# Designing a nanobody against a Microbacteriaceae head-to-tail adaptor

The target is a head-to-tail adaptor from Microbacteriaceae, or possibly one domain of it.

Target sequence: MAELDSFAKPEDMESRTEGLIPTTRPFLDEALAAASLAIRNHCGWHIAPVVEQVQYAGGRDTVFLPSRRITELVFVVNDGTVLDAGALDFDEDTGQVFGPRWSARRRGLVITYRHGLDTIPADVVDLTLQVAARALGSPLGVTREQSLASSITWTATAAGVAGGTVLLAHEKDSLAAYTLGWTS

Starting nanobody, numbered sequentially along the chain: QVQLAESGGGLVQAGGSLRLSCAASGRTDSIDLMGWFRQAPGKERDFVAGILTDDGSTYYADSVKGRFTITRDNYKNTLYLQMDSLKPEDTAVYYCKGVSAYNPGSTVFAVWGQGTLVTVSS

Modelled complex:
């Protein structure tokens, strides 16, 4: 049983802000969840932890799973034939799965696979906290980290925050290592 | 958020039959694939049979084709495995499993039941 957790916990925010955003701050859980979702949506996959998922594929000569870290192929059915998943090769970083001639039918290939990073990278945790704090109207480190070249507007987006979280351009750039490419 | 509970295991003589059940509870509408796996002592957990929840397509390991039948009762959210012509090599703990496709909005999971023991005596 696993549902995706946020990349950071309320305790992480309280510690980083030295209590300015305490674990009891209203909507903190929602802000962390919204920040985590924004990061996952931008990157195109869940990133962490290791989870098992099913993917439908077929209709193309090559198969790419939506992942930058495949750890295991669990169950593979190609055109109704169950393959030995342990005998199939894959590229863990691009998500490509190598095998026989794949089904010509869309959804003719069903793959269950395990993928994700074992631990949440520290830069992803830090970004999650930064984005969540901004969504709560309490930007972290603004006075020390402001850039004259930046036109970032610090808005009080307060309660009801979950659907409005937006990554900034430099934040998106910092996620390049985790972002699915068209070769994946 | 989803829980699976197996039942129906037991001792049966070779050539006999058993029916396993897997009751799903919680938010079962998120499951895209359900299936049965088994693990004999000292061996890896092996695929037995699976069913897609959207169109009901079924899949079987070669070792059980023609002898086992997987079905799902959509009304009761219950998965069944009818096991006929049982052999001693079918002896194992049988696990029910549910898996979801990736959805960027929320739920990503695979869930296992706790297992039910099937012993086939010769």
């Amino acid at each position: 049983m696993a549902e995706l957790d946020s990349f950071a916990k309320p305790e992480d925010m309280e510690s980083r802000t030295e209590g300015l955003i305490p674990t009891t701050r209203p909507f903190l859980d929602e802000a962390l969840a919204a920040a985590s979702l924004a990061i996952r949506n931008h990157c195109g996959w869940h990133i962490a932890p290791v989870v098992e998922q099913v993917q439908y594929a077929g209709g193309r000569d090559t198969v790419f799973l939506p992942s930058r870290r495949i750890t295991e192929l669990v169950f593979v059915v190609n055109d109704g034939t169950v393959l030995d998943a342990g005998a199939l090769d894959f590229d863990e970083d691009t998500g490509q799965v190598f095998g026989p001639r794949w089904s010509a039918r869309r959804r003719g290939l069903v793959i269950t696979y395990r993928h994700g990073l074992d631990t949440i990278p520290a830069d992803v945790v830090d970004l999650t906290l930064q984005v969540a704090a901004r969504a709560l109207g309490s930007p972290l480190g603004v006075t020390r980290e402001q850039s004259l070249a930046s036109s970032i507007t610090w808005t009080a987006t307060a309660a009801g925050v979950a659907g409005g979280t937006v990554l900034l351009a430099h934040e998106k750039d910092s996620l390049a290592a985790y972002t699915l490419g068209w070769t994946s | 958020q989803v829980q699976l509970a197996e039942s129906g295991g037991g001792l049966v003589q070779a050539g006999g039959s058993l029916r396993l059940s897997c009751a799903a509870s919680g938010r079962t509408d998120s499951i895209d694939l359900m299936g049965w796996f088994r693990q004999a002592p000292g061996k890896e957990r092996d695929f037995v049979a699976g069913i897609l929840t959207d169109d009901g397509s079924t899949y079987y390991a070669d070792s059980v084709k023609g002898r086992f039948t997987i079905t799902r009762d959509n009304y009761k959210n219950t998965l069944y495995l009818q096991m006929d012509s049982l052999k001693p090599e079918d002896t194992a703990v049988y696990y029910c499993k549910g898996v979801s496709a990736y959805n960027p909005g929320s739920t990503v999971f695979a869930v296992w039941g706790q297992g039910t023991l099937v012993t086939v005596s010769s």

All structures and outcomes here are computed predictions, and none has been confirmed by experiment.

## Step 1

Problem: The binder's Tyr59, in CDR2, rests against the target's Val77 and Gly80. What follows from changing tyrosine 59 to arginine?

Solution: The variant is far less likely to bind, by the model, and has no reliable placement on the target. A flexible, charged side chain probably suits this nonpolar patch less than a flat ring does. The starting design remains the running best.

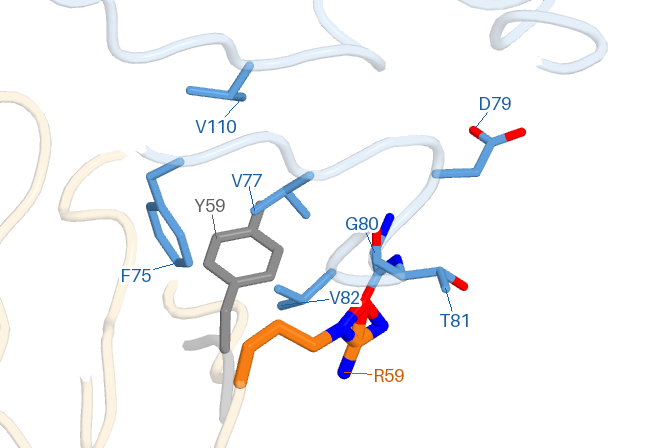
Tyrosine 59 to arginine, with the old side chain gray, the new one orange, and target residues including Val77 and Gly80 blue. Throughout, dashed lines are the polar contacts of just the one model drawn; the discussion ignores those that don't recur across predictions.

## Step 2

Problem: The binder's Leu33, in CDR1, contacts the target's Phe75, and its Ala110, in CDR3, meets the target's Glu52. How does the design fare with leucine 33 to lysine and alanine 110 to glutamate?

Solution: The pair is predicted to weaken binding greatly and is discarded. No dependable complex emerges. Lysine may spoil a hydrophobic contact and glutamate may repel the target's Glu52, but their effects cannot be separated.

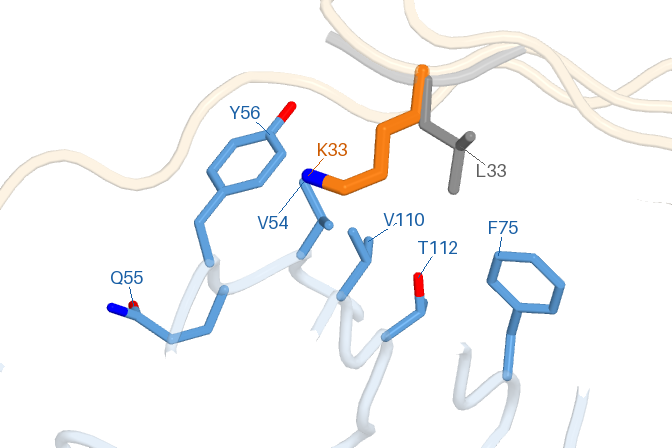
Leucine 33 to lysine, overlaid on the earlier pose, near the target's Val54, Tyr56 and Phe75.

## Step 3

Problem: The binder's Val99, in CDR3, nestles against the target's strand residues Gln53, Val54 and Thr112. What does valine 99 to aspartate do?

Solution: By the model, this variant is less likely to bind, so valine stays. Its position on the target is uncertain. Aspartate would plausibly pay to shed water here while replacing none of valine's hydrophobic contact.

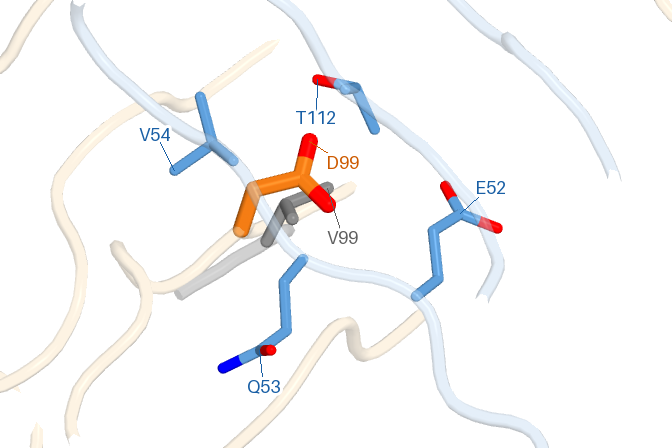
Valine 99 to aspartate, with the target's Glu52, Gln53, Val54 and Thr112.

## Step 4

Problem: The binder's Tyr59 lies on the target's Val77 and Gly80, while its Gly105, in CDR3, only grazes the target's helical Leu37. What comes of tyrosine 59 to aspartate with glycine 105 to aspartate?

Solution: Binding is predicted to weaken sharply, and both changes are dropped. The model finds no trustworthy arrangement. Losing the ring at 59 could explain this, as in step 1, although replacing glycine may also restrict the loop.

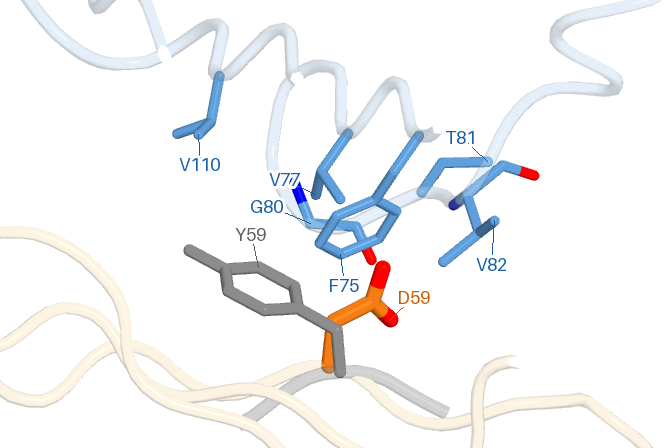
Tyrosine 59 to aspartate, beside the target's Phe75, Val77 and Gly80.

## Step 5

Problem: The binder's Asp32, in CDR1, brushes the target's Val54 and Tyr56. Its Tyr102, in CDR3, leans on the target's Trp45, His46 and Gln53. What happens with aspartate 32 to arginine and tyrosine 102 to valine?

Solution: This design is less likely to bind, by the model, and is set aside. Its docking is unresolved. Valine may be too short to fill tyrosine's space, or the charge reversal at 32 may be responsible.

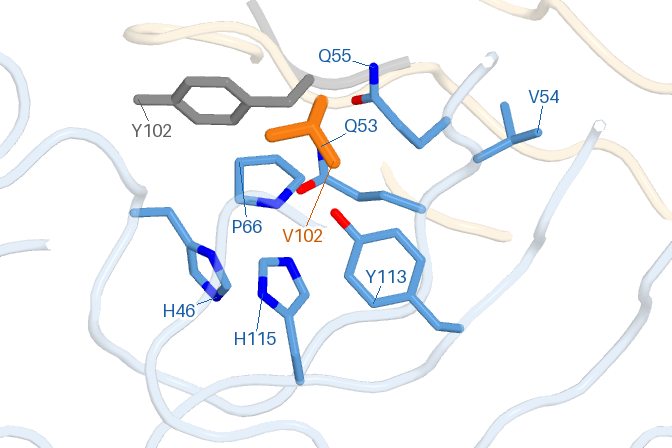
Tyrosine 102 to valine, among the target's His46, Gln53 and Pro66.

## Step 6

Problem: The binder's Tyr59 still meets the target's Val77 and Gly80, and its Gly105 skims the target's Leu37. What is the effect of tyrosine 59 to histidine plus glycine 105 to leucine?

Solution: The changes are predicted to weaken binding, so the running best stands. No convincing complex forms. Histidine is smaller and more polar than tyrosine and may cover the patch poorly, though leucine's share of the loss is unknown.

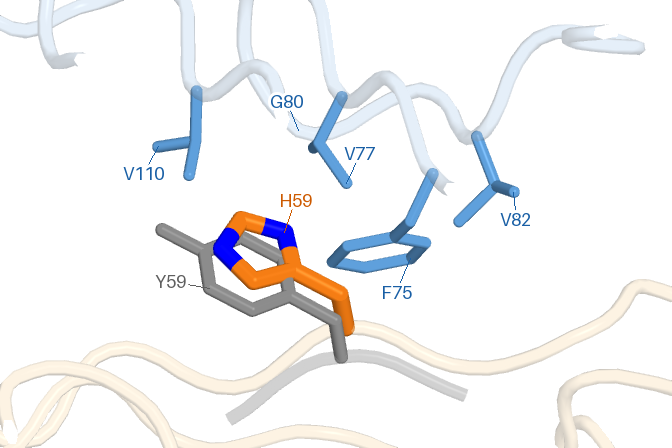
Tyrosine 59 to histidine, near the target's Val77, Gly80 and Val82.

## Step 7

Problem: In CDR3, the binder's Ser106 and Thr107 make only glancing contact with the target's Leu4 and Glu3, respectively. What results from serine 106 to tyrosine and threonine 107 to proline?

Solution: The variant is more likely to bind, by the model, and becomes the running best. The binder's Pro107 settles against the target's Glu3, Tyr106 finds no consistent partner, and Tyr102 loses the target's Gln53. These contacts hardly explain the gain. Proline might stiffen the loop, but neither change is tested alone.

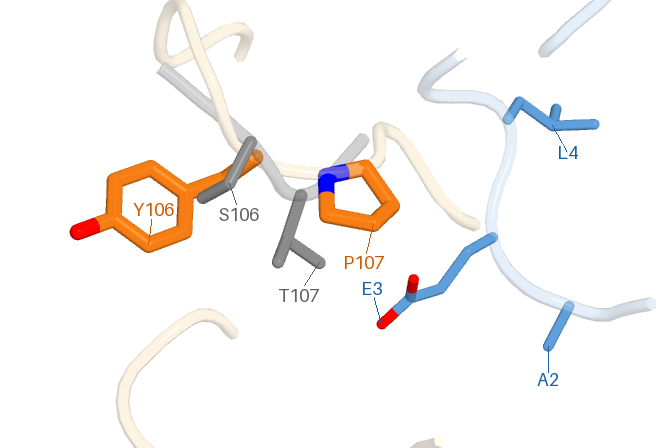
Serine 106 to tyrosine and threonine 107 to proline, with the target's Ala2, Glu3 and Leu4.

## Step 8

Problem: The binder's Val99 now touches the target's Glu52 as well as Gln53, Val54 and Thr112. What does valine 99 to histidine bring?

Solution: This change is predicted to weaken binding severely and is not kept. The nanobody cannot be placed with confidence. Together with step 3, this suggests a site that prefers a compact, nonpolar side chain to a charged or bulkier polar one.

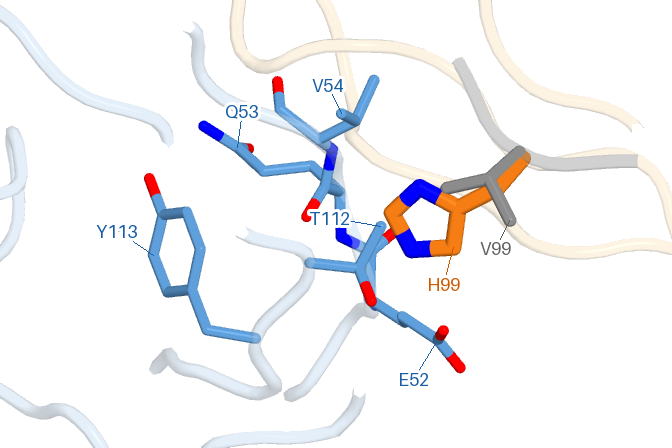
Valine 99 to histidine, overlaid on the earlier pose, with the target's Gln53, Val54 and Thr112.

## Step 9

Problem: The binder's Asp32 now has a backbone hydrogen bond with the target's Tyr56, and its Leu33 contacts the target's Phe75. How do aspartate 32 to glutamate and leucine 33 to asparagine affect the design?

Solution: The model makes this variant much less likely to bind and gives it no settled orientation, so it is dropped. As in step 2, a polar residue at 33 may forfeit hydrophobic contact, but again a second change clouds the cause.

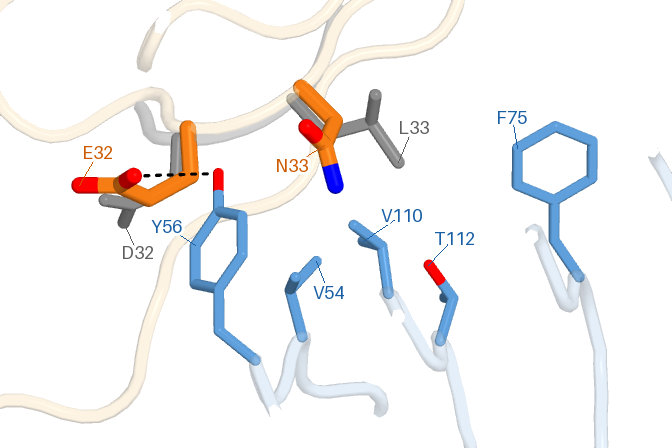
Aspartate 32 to glutamate and leucine 33 to asparagine, near the target's Val54, Tyr56 and Phe75.

## Step 10

Problem: The binder's Leu52, in CDR2, sits against the target's Tyr56 and Val110, and its Val99 against the target's Glu52 to Val54 and Thr112. What follows from leucine 52 to valine with valine 99 to histidine?

Solution: A large weakening of binding is predicted, and neither change carries forward. The complex is poorly defined. Histidine 99 alone causes a large loss in step 8, so this says little about valine at 52.

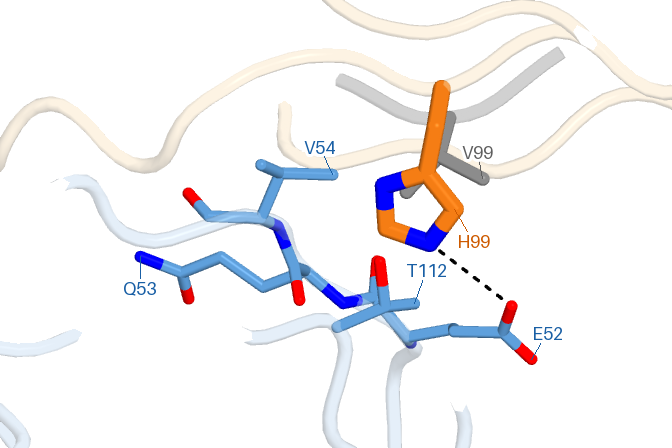
Valine 99 to histidine, beside the target's Glu52, Gln53, Val54 and Thr112.

## Step 11

Problem: The binder's Leu52 still contacts the target's strand residues Tyr56 and Val110. What happens with leucine 52 to methionine?

Solution: The change is predicted to strengthen binding greatly, giving a new running best. Methionine keeps the same partners. Nearby, the binder's Leu33 gains contact with the target's Val54, and the binder's Asp54 now touches and hydrogen-bonds to the target's Tyr56. An unbranched, flexible hydrophobic chain probably lets the surrounding loops seat more closely.

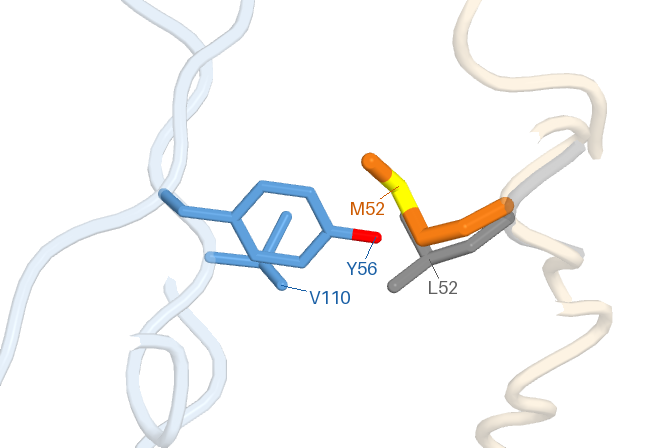
Leucine 52 to methionine, with the target's Tyr56 and Val110.

## Step 12

Problem: The binder's Phe109, in CDR3, only just reaches the target's Met1 and Glu52. What does phenylalanine 109 to aspartate do?

Solution: By the model, the design is more likely to bind, and it takes over as the running best. Asp109 contacts the target's Val51, hydrogen-bonds to the backbone of Glu52 and forms a salt bridge with Arg114. Polar partnerships thus replace an underused ring, which likely explains the gain.

The loop also rearranges. The binder's Tyr102 gains hydrogen bonds to the backbones of the target's Gly44 and Val54 and trades contact with His46 for Pro66. The binder's Ala101 and Val108 lose the target's Val54 and Val51, respectively.

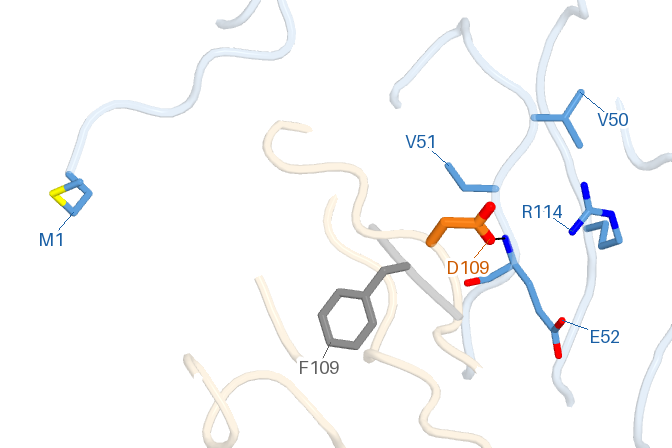
Phenylalanine 109 to aspartate, near the target's Val51, Glu52 and Arg114.

## Step 13

Problem: The binder's Asp54, in CDR2, touches and hydrogen-bonds to the target's Tyr56 and forms a salt bridge with the target's Arg107. What is the effect of aspartate 54 to tyrosine?

Solution: Tyrosine is predicted to weaken binding, so aspartate remains. The ring lies against the target's Arg107, but the salt bridge and the links to Tyr56 disappear, probably causing the loss. The binder's Asp32 gains the target's Val54, while its Leu33 loses that residue and its Tyr59 loses the target's Phe75.

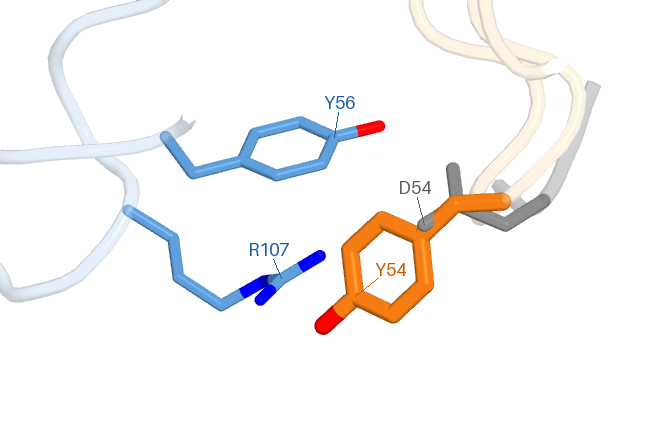
Aspartate 54 to tyrosine, with the target's Tyr56 and Arg107.

## Step 14

Problem: The binder's Tyr102 contacts the target's Trp45 and Pro66 and hydrogen-bonds to the backbones of Gly44 and Val54. How does tyrosine 102 to arginine fare?

Solution: The variant is about as likely to bind, by the model, and the running best keeps tyrosine. Arginine loses the target's Trp45 but preserves the hydrogen bonds and the Pro66 contact. The bond to Val54 uses only main-chain atoms, and reach may matter more here than an aromatic ring.

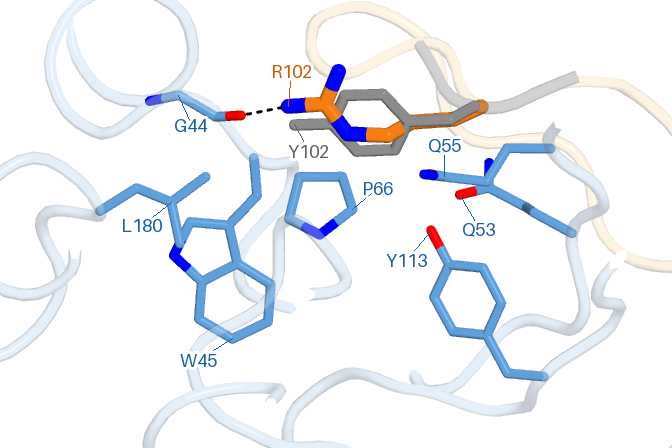
Tyrosine 102 to arginine, among the target's Gly44, Trp45 and Pro66.

## Step 15

Problem: The binder's Asp32 now just brushes the target's Val54, and its Pro107 has come to lie against the target's Arg40, His46 and Val51. What comes of aspartate 32 to methionine and proline 107 to serine?

Solution: Together they are predicted to strengthen binding, and both enter the running best. Met32 stretches along the target's Val54, Gln55 and Tyr56. Ser107 keeps the target's His46 and hydrogen-bonds to Asp5 through both backbone and side chain. The binder's Pro104 gains the target's Gly44, while its Tyr102 loses Trp45 and its Asp109 loses the Arg114 salt bridge. Added hydrophobic contact, new hydrogen bonds or both could account for the gain.

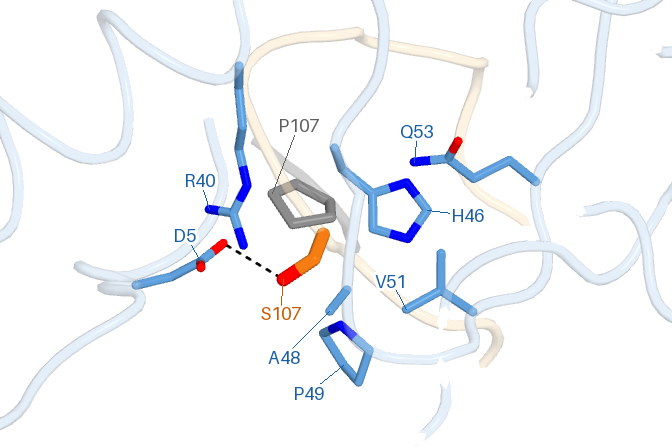
Proline 107 to serine, with the target's Asp5, Arg40, His46 and Val51.

## Step 16

Problem: The binder's Ser100, in CDR3, pairs backbone to backbone with the target's Val54. Its Asp109 touches the target's Val51 and hydrogen-bonds to the backbone of Glu52. What follows from serine 100 to valine and aspartate 109 to tyrosine?

Solution: The result is far less likely to bind, by the model, and is discarded. No credible complex appears. Restoring a ring at 109 may undo the gain of step 12, and valine may crowd the backbone pairing, but neither is isolated.

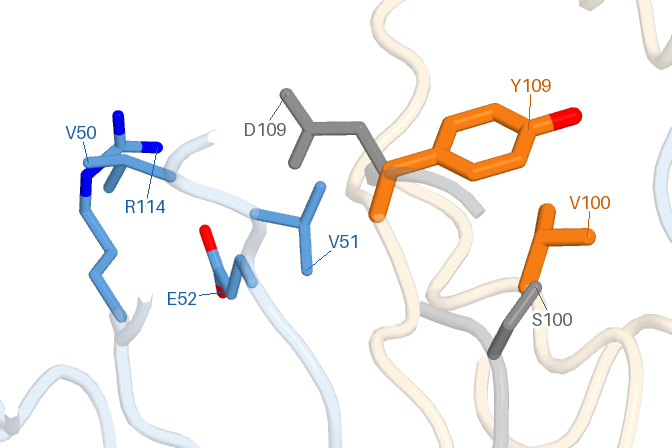
Serine 100 to valine and aspartate 109 to tyrosine, overlaid on the earlier pose, with the target's Val51, Glu52 and Arg114.

## The overall best design

The design from step 15 is the overall best: QVQLAESGGGLVQAGGSLRLSCAASGRTDSIMLMGWFRQAPGKERDFVAGIMTDDGSTYYADSVKGRFTITRDNYKNTLYLQMDSLKPEDTAVYYCKGVSAYNPGYSVDAVWGQGTLVTVSS

It differs from the start by Met32, Met52, Tyr106, Ser107 and Asp109. By the model, it is far more likely to bind, and its interface is confidently predicted.

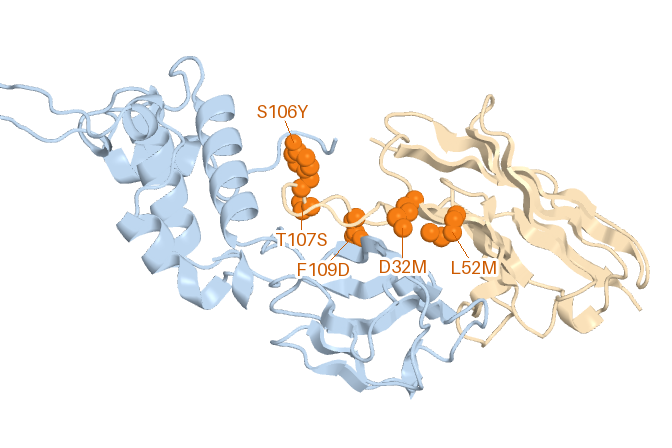
The whole final complex, with the target pale blue, the binder pale orange and the side chains that differ from the start as orange spheres.

## What this target wants

The predictions favor hydrophobic cover for the target's Val54, Tyr56, Phe75, Val77, Val82 and Val110. The binder supplies it through Leu33, framework Phe47, Tyr59 and methionines at 32 and 52, with Met52 giving the clearest single gain.

Along the target's strand from Val51 to Val54, they favor a compact valine at binder position 99 and aspartate at 109, alongside Lys97's salt bridge to the target's Glu52 and backbone pairing from positions 100 and 102. Position 102 accepts tyrosine or arginine. The binder's Asp54 suits the target's Tyr56 and Arg107, and its Ser107 offers hydrogen bonds to the target's Asp5.

The predictions argue against aspartate or histidine at binder position 99, arginine at 59 and tyrosine at 54. Other replacements at 59, polar residues at 33 and tyrosine at 109 also look unfavorable, though that evidence comes only from paired changes.